An exposed leucine, set among lysines and arginines on a helix, marks this site on the FAD assembly factor SdhE from Rhodospirillales. The binder is a 68-residue minibinder. All structures and binding effects described here are computed, and none has been measured.

Target sequence: MAESLDIRRKRLKLLSHQRGMLETSLLLRAFAERFLPDLNADGLDRYEAVVDALDNDLMDWIVGKTPPPAHIDPGIIEIIKNIRNET

Starting binder: PTRAERIKARILFGLPIVAEDASPEDYRKLEERAKRIESEEDIKEFFEFLASILGEEEALLFYEFVSN

Structure prediction before any mutation:
């Protein structure tokens, strides 16, 4: 664990904005702008797992086509669903 | 509106910053560099590469956004 939490937040913020699919980029950017500054190390672990997901898998979870697997925090997915419904 | 103003608006509206201004290959290179960030030097190198694609002013605006 050579990375500081500050550097880790910056990296995850960058990765939230730099996705190949427009919709996932918009949703993760919105999540990151609101919640990323306040996540502790455990929260960053949980969010990084979401950021590491393939765009198609992420969208399947968000639209409710498939449930997120055990390593994906369903709380984060529910927040993203709420963001999507608001926009 | 200037290019910098368009980038700032994209930041404010939650739009992808480089989706329209970079090739798919440049976009993938940015993502690969971002995934390997572990230090302040890596962040600086990322934004130097971003500046080569977008311009120094636009990269600085995004850097300031990410750093806040």
């Amino acid at each position: 664990m050579a990375e500081s939490l500050d550097i880790r937040r910056k990296r995850l913020k960058l990765l939230s904005h730099q996705r190949g699919m427009l919709e996932t980029s918009l949703l993760l950017r919105a999540f990151a702008e609101r919640f990323l500054p306040d996540l502790n190390a455990d929260g960053l672990d949980r969010y990084e797992a979401v950021v590491d997901a393939l765009d198609n898998d992420l969208m399947d979870w968000i639209v409710g086509k498939t449930p997120p697997p055990a390593h994906i925090d369903p709380g984060i997915i529910e927040i993203i669903k709420n963001i999507r419904n608001e926009t | 509106p200037t290019r910098a103003e368009r980038i700032k608006a994209r930041i404010l509206f939650g739009l992808p910053i480089v989706a329209e201004d970079a090739s798919p290959e440049d976009y993938r290179k940015l993502e690969e560099r971002a995934k390997r960030i572990e230090s302040e030097e890596d962040i600086k190198e990322f934004f130097e590469f971003l500046a080569s694609i977008l311009g120094e002013e636009e990269a600085l605006l995004f850097y300031e956004f990410v750093s806040n």

That leucine is target L14, initially covered by binder F46, F47, F62 and V66. Each mutant is built on the best design so far, the incumbent, and compared with it.

What do the binder mutations R28K and F62L do together? Computed binding goes up sharply, and both are kept. Position 28 makes no lasting target contact either way, while the smaller L62 still rests against target L14 and H17. Binder A34 shifts from target L15 to L14, and F65 reaches target R29. Leucine may let the helices settle better, but neither mutation is tested alone.

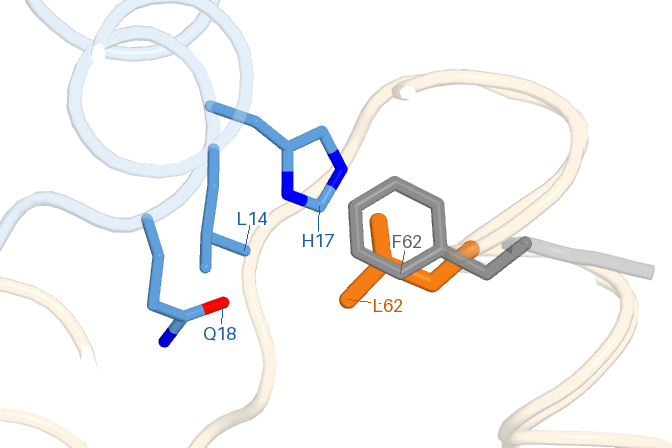
F62L beside target L14, H17 and Q18, with the old side chain gray, the new one orange and target residues blue. Only one of the repeated predictions is pictured each time, with dashes for its possible hydrogen bonds; some don't hold up in repeat predictions, and the text doesn't count them.

How does I17E, a charge in the binder's loop, fare? It is predicted to bind worse and is dropped. Isoleucine lies against target Q18 and makes a backbone hydrogen bond to it, whereas glutamate does neither. Binder P16 also leaves target S25, suggesting a loosened loop.

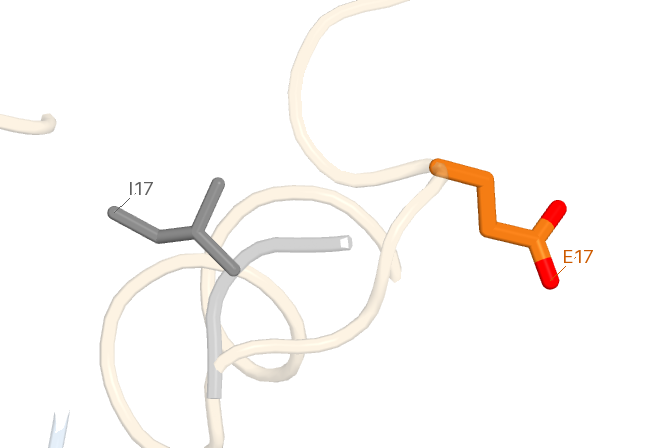
I17E in overlaid designs, with no target residue near enough to draw.

What about V18T, next door? This mutant outperforms the incumbent in silico and replaces it. Threonine is more polar than valine, but neither steadily touches the target, and binder I17 stops packing against target Q18. The contacts do not explain the gain.

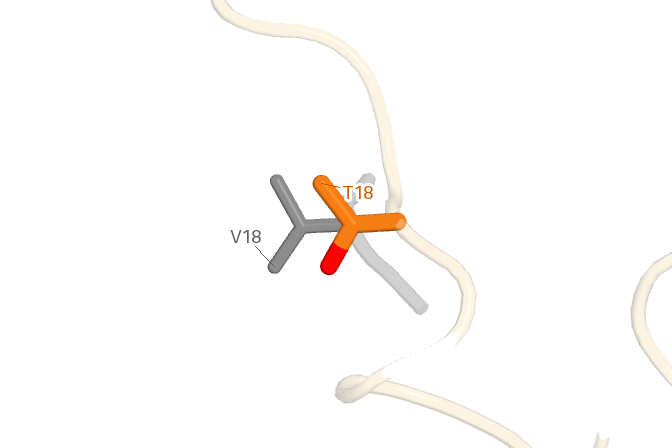
V18T, with no target residue near enough to draw.

What follows from combining G14L, I17E and V66L? The set is computed to be strongly unfavorable, yields no reliable pose and is discarded. In the incumbent, G14 grazes target H17, L26 and R29, I17 hydrogen-bonds to target Q18, and V66 covers target L14. Leucine may crowd the glycine's space, though I17E is already unfavorable alone.

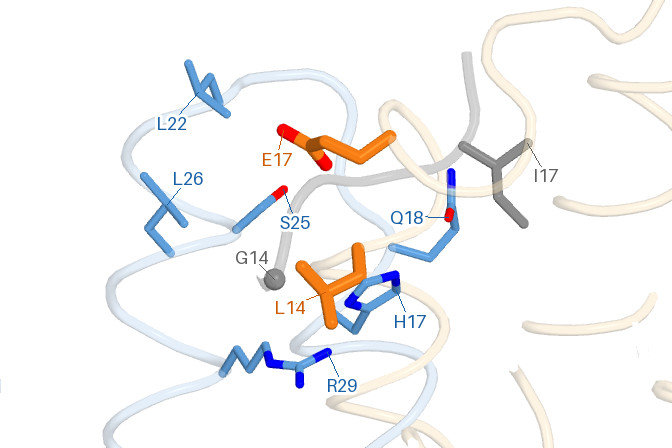
I17E and G14L on the incumbent's pose, near target H17, Q18, L26 and R29.

Does F65I, aliphatic for aromatic, matter in the fourth helix? Computed binding falls steeply, so F65 stays. Its ring lies against target K13, H17, R29 and E33, while isoleucine retains only the backbone hydrogen bond to K13. The binder's loop also loses contacts with target H17 and Q18. A broad ring seems suited to spanning these side chains.

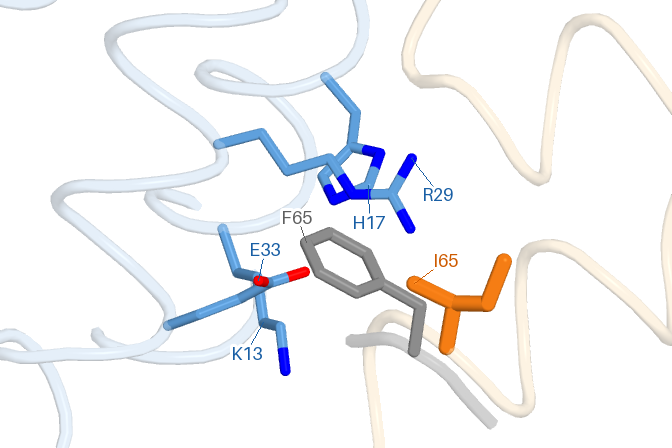
F65I among target K13, H17, R29 and E33.

What if I17V and I37V each trim away a methyl group? The mutant underperforms in silico and is set aside. Both valines preserve the existing contacts, with target Q18 and R11 respectively, but binder I43 loses target I7 and L62 loses target L14. The cost may be indirect and cannot be assigned to either mutation.

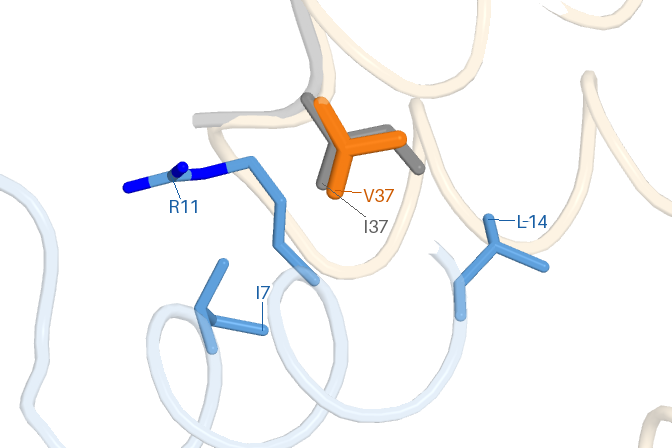
I37V beside target I7, R11 and L14.

Where do F13N, E58N and S67E lead? The mutant is predicted to bind better and becomes the incumbent. S67 only brushes target K10, but E67 packs against it and forms a salt bridge. Neither asparagine holds a target contact. In the binder's loop, P16 takes over from L15 against target L22 and I17 regains target Q18, while elsewhere L62 leaves target L14. The charge pair is a plausible contributor.

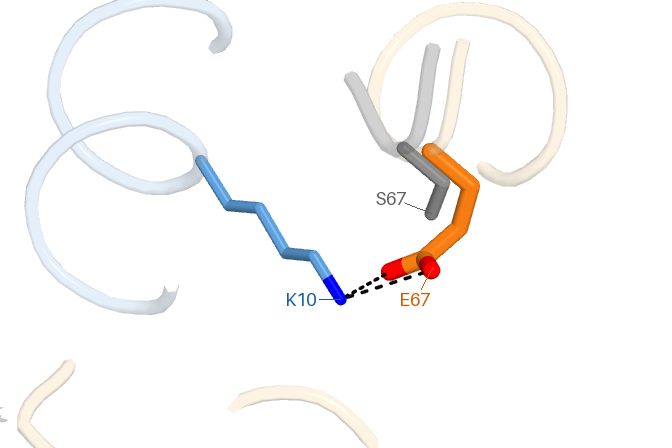
S67E beside target K10.

How does the third helix take E40Y? Computed binding drops a long way, and E40 is retained. The glutamate lies against target I7 and pairs with the positive charge of K10. Tyrosine holds neither contact and the binder docks differently, suggesting that E40 helps set its position.

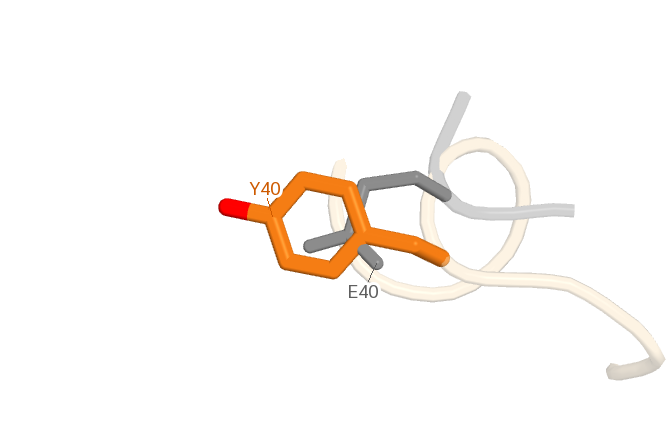
E40Y in overlaid designs, with no target residue near enough to draw.

And P16E, I17V and N68E together? They are computed to be highly unfavorable, and none is kept. P16 normally nestles against target Q18, L22 and S25. In the mutant's altered pose, neither new glutamate engages the target, and residue 17 moves from target Q18 to K10, K13 and L14. Losing the rigid proline may reshape the loop, though its effect is not isolated.

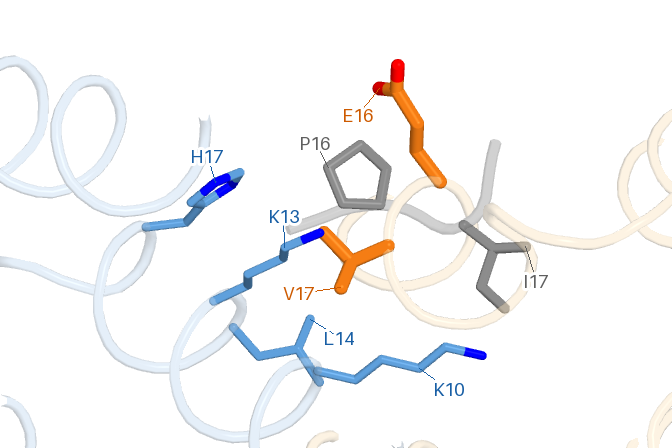
I17V and P16E in overlaid designs, with target K10, K13, L14 and H17.

What does the charge reversal E67K do? Predicted binding goes down, so E67 remains. The salt bridge to target K10 disappears, leaving two like-charged lysines scarcely in contact. This supports the inference that an acid here helps.

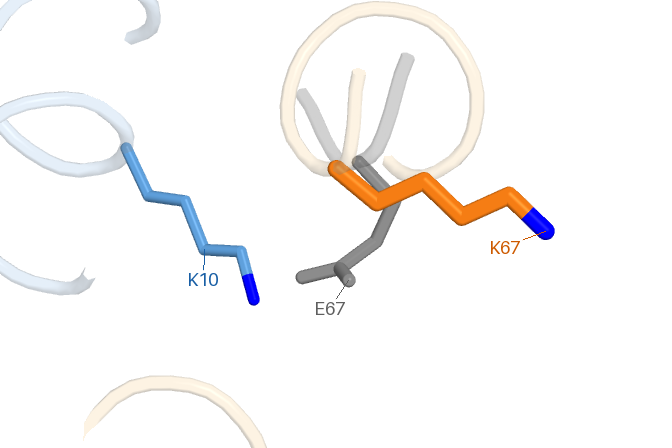
E67K beside target K10.

What comes of I37Q, in the loop before the third helix? It underperforms severely in silico and is dropped. I37 packs against target R11 and makes a backbone hydrogen bond to it, but the mutant cannot be placed with confidence. A branched hydrophobic side chain, as in isoleucine or valine, may hold that backbone in position.

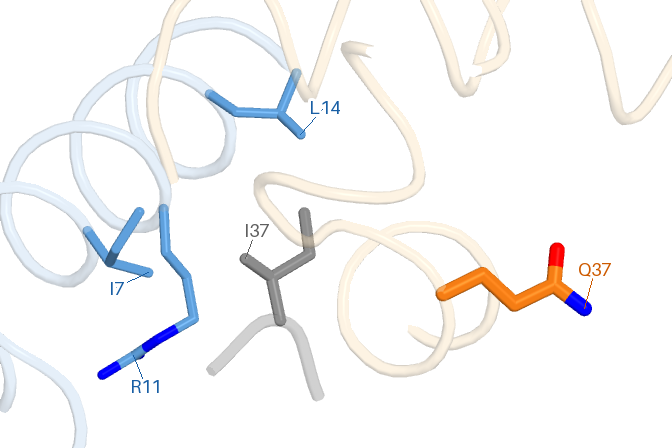
I37Q on the incumbent's pose, with target I7, R11 and L14.

How do N13L, T18V and V66A compare with the incumbent? The mutant is predicted to bind far worse and is discarded. The pose changes: A66 loses valine's contacts with target K10 and L14, binder V18 meets those residues instead, and position 13 remains unengaged. Alanine may be too small, although T18V also undoes an earlier gain.

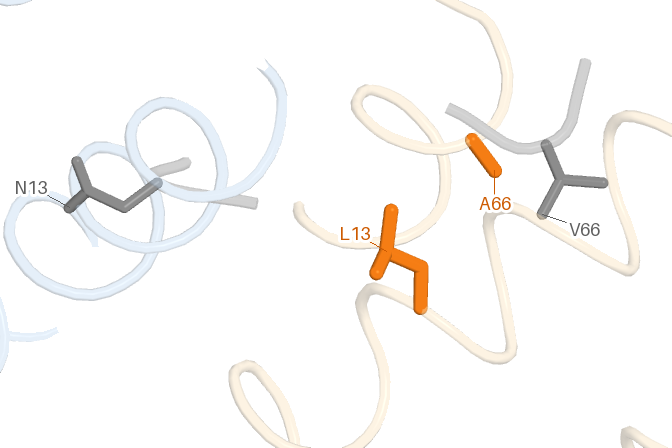
V66A and N13L in overlaid designs, with no target residue near enough to draw.

What if that valine grows, through V66I? Computed binding is essentially unchanged, and V66 stays. Isoleucine keeps target K10 and L14 and also reaches K13, so the extra methyl fits without evident benefit.

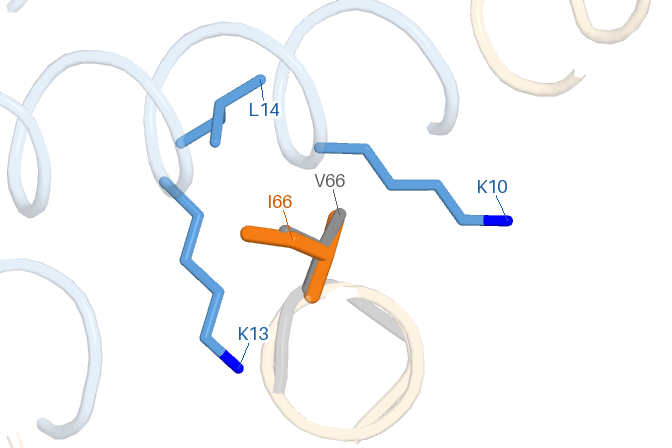
V66I beside target K10, K13 and L14.

What happens when E40L accompanies V66I? Predicted binding plunges, no dependable pose emerges, and the incumbent stands. Because V66I alone is neutral, suspicion falls on E40L. Leucine could in principle cover target I7, but it cannot form a salt bridge with K10.

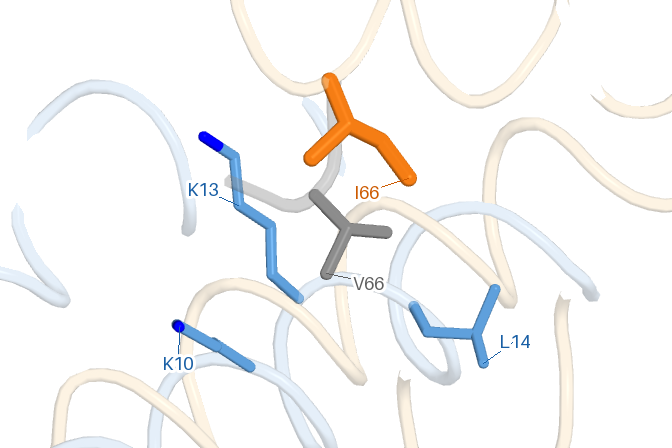
V66I on the incumbent's pose, with target K10, K13 and L14.

And when G14L accompanies V66I? This pair greatly underperforms in silico and is rejected. The binder repositions, putting its new leucine against target L14 and taking residue 66 off the target. With V66I tolerated alone, the likely cause is too little room at position 14.

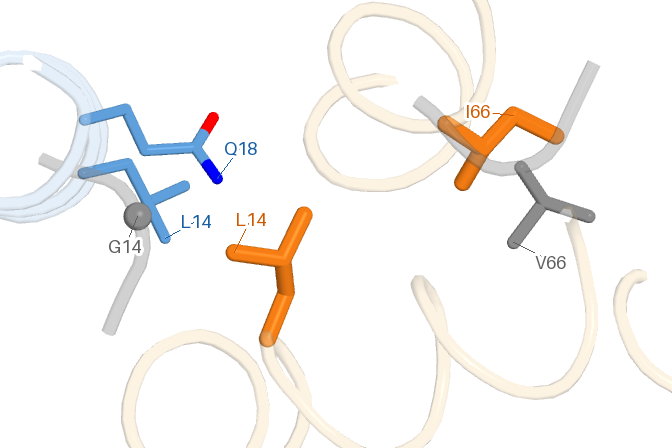
G14L and V66I in overlaid designs, with target L14 and Q18.

What is the effect of Y27L, E38P and E40I? Computed binding goes far down, with no trustworthy pose, and none is carried forward. In the incumbent, Y27 only skims target Q18, and E38 skims target E3 and I7. Losing the E40 salt bridge would fit the other results there, though the accompanying mutations may add to the cost.

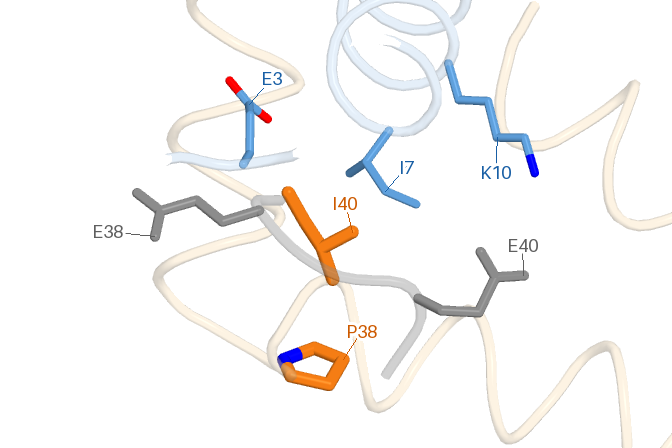
E40I and E38P on the incumbent's pose, with target E3, I7 and K10.

How does F65L fare? It is predicted to bind much worse, so phenylalanine stays. Like isoleucine, leucine keeps the backbone hydrogen bond to target K13 but loses the ring's packing, and binder L15 again loses its hydrogen bond to target H17. Hydrophobicity alone appears insufficient here.

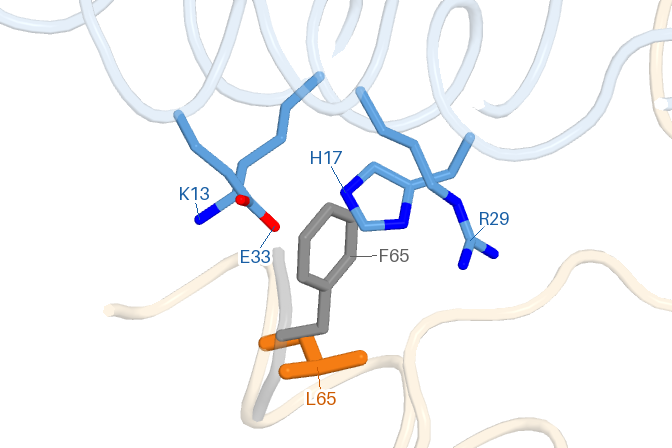
F65L among target K13, H17, R29 and E33.

The best design overall carries F13N, V18T, R28K, E58N, F62L and S67E. It has a confidently modelled interface and is predicted to bind far better than the start.

Final binder: PTRAERIKARILNGLPITAEDASPEDYKKLEERAKRIESEEDIKEFFEFLASILGEENALLLYEFVEN

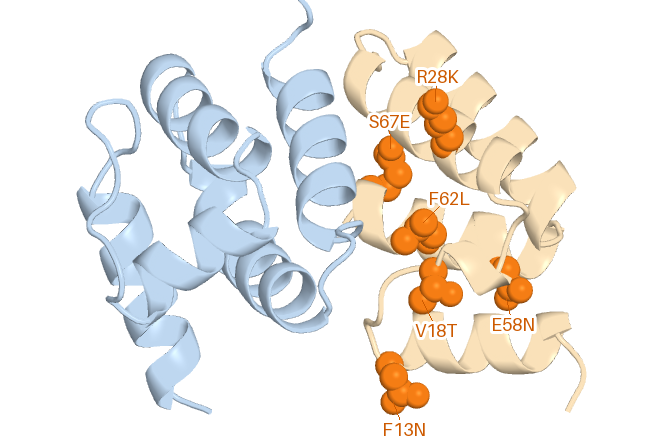
The final complex, with the target pale blue, the binder pale orange and side chains that differ from the start as orange spheres.

The predictions favor a binder that meets target K10 with glutamates at 40 and 67, spans target K13, H17, R29 and E33 with phenylalanine at 65, and sets isoleucine at 37 against target R11. Nonpolar binder residues complete this face: A34, F46 and V66 (or I66) around target L14, I43 against I7 and K10, and L62 against H17.

They also favor keeping the binder's loop from G14 to I17, with its backbone hydrogen bonds to target H17 and Q18, followed by threonine at 18. The changes to avoid, by these predictions, are bulk at 14, an acid at 17, a polar side chain at 37, loss of the acid at 40, an aliphatic replacement at 65 and a positive charge at 67.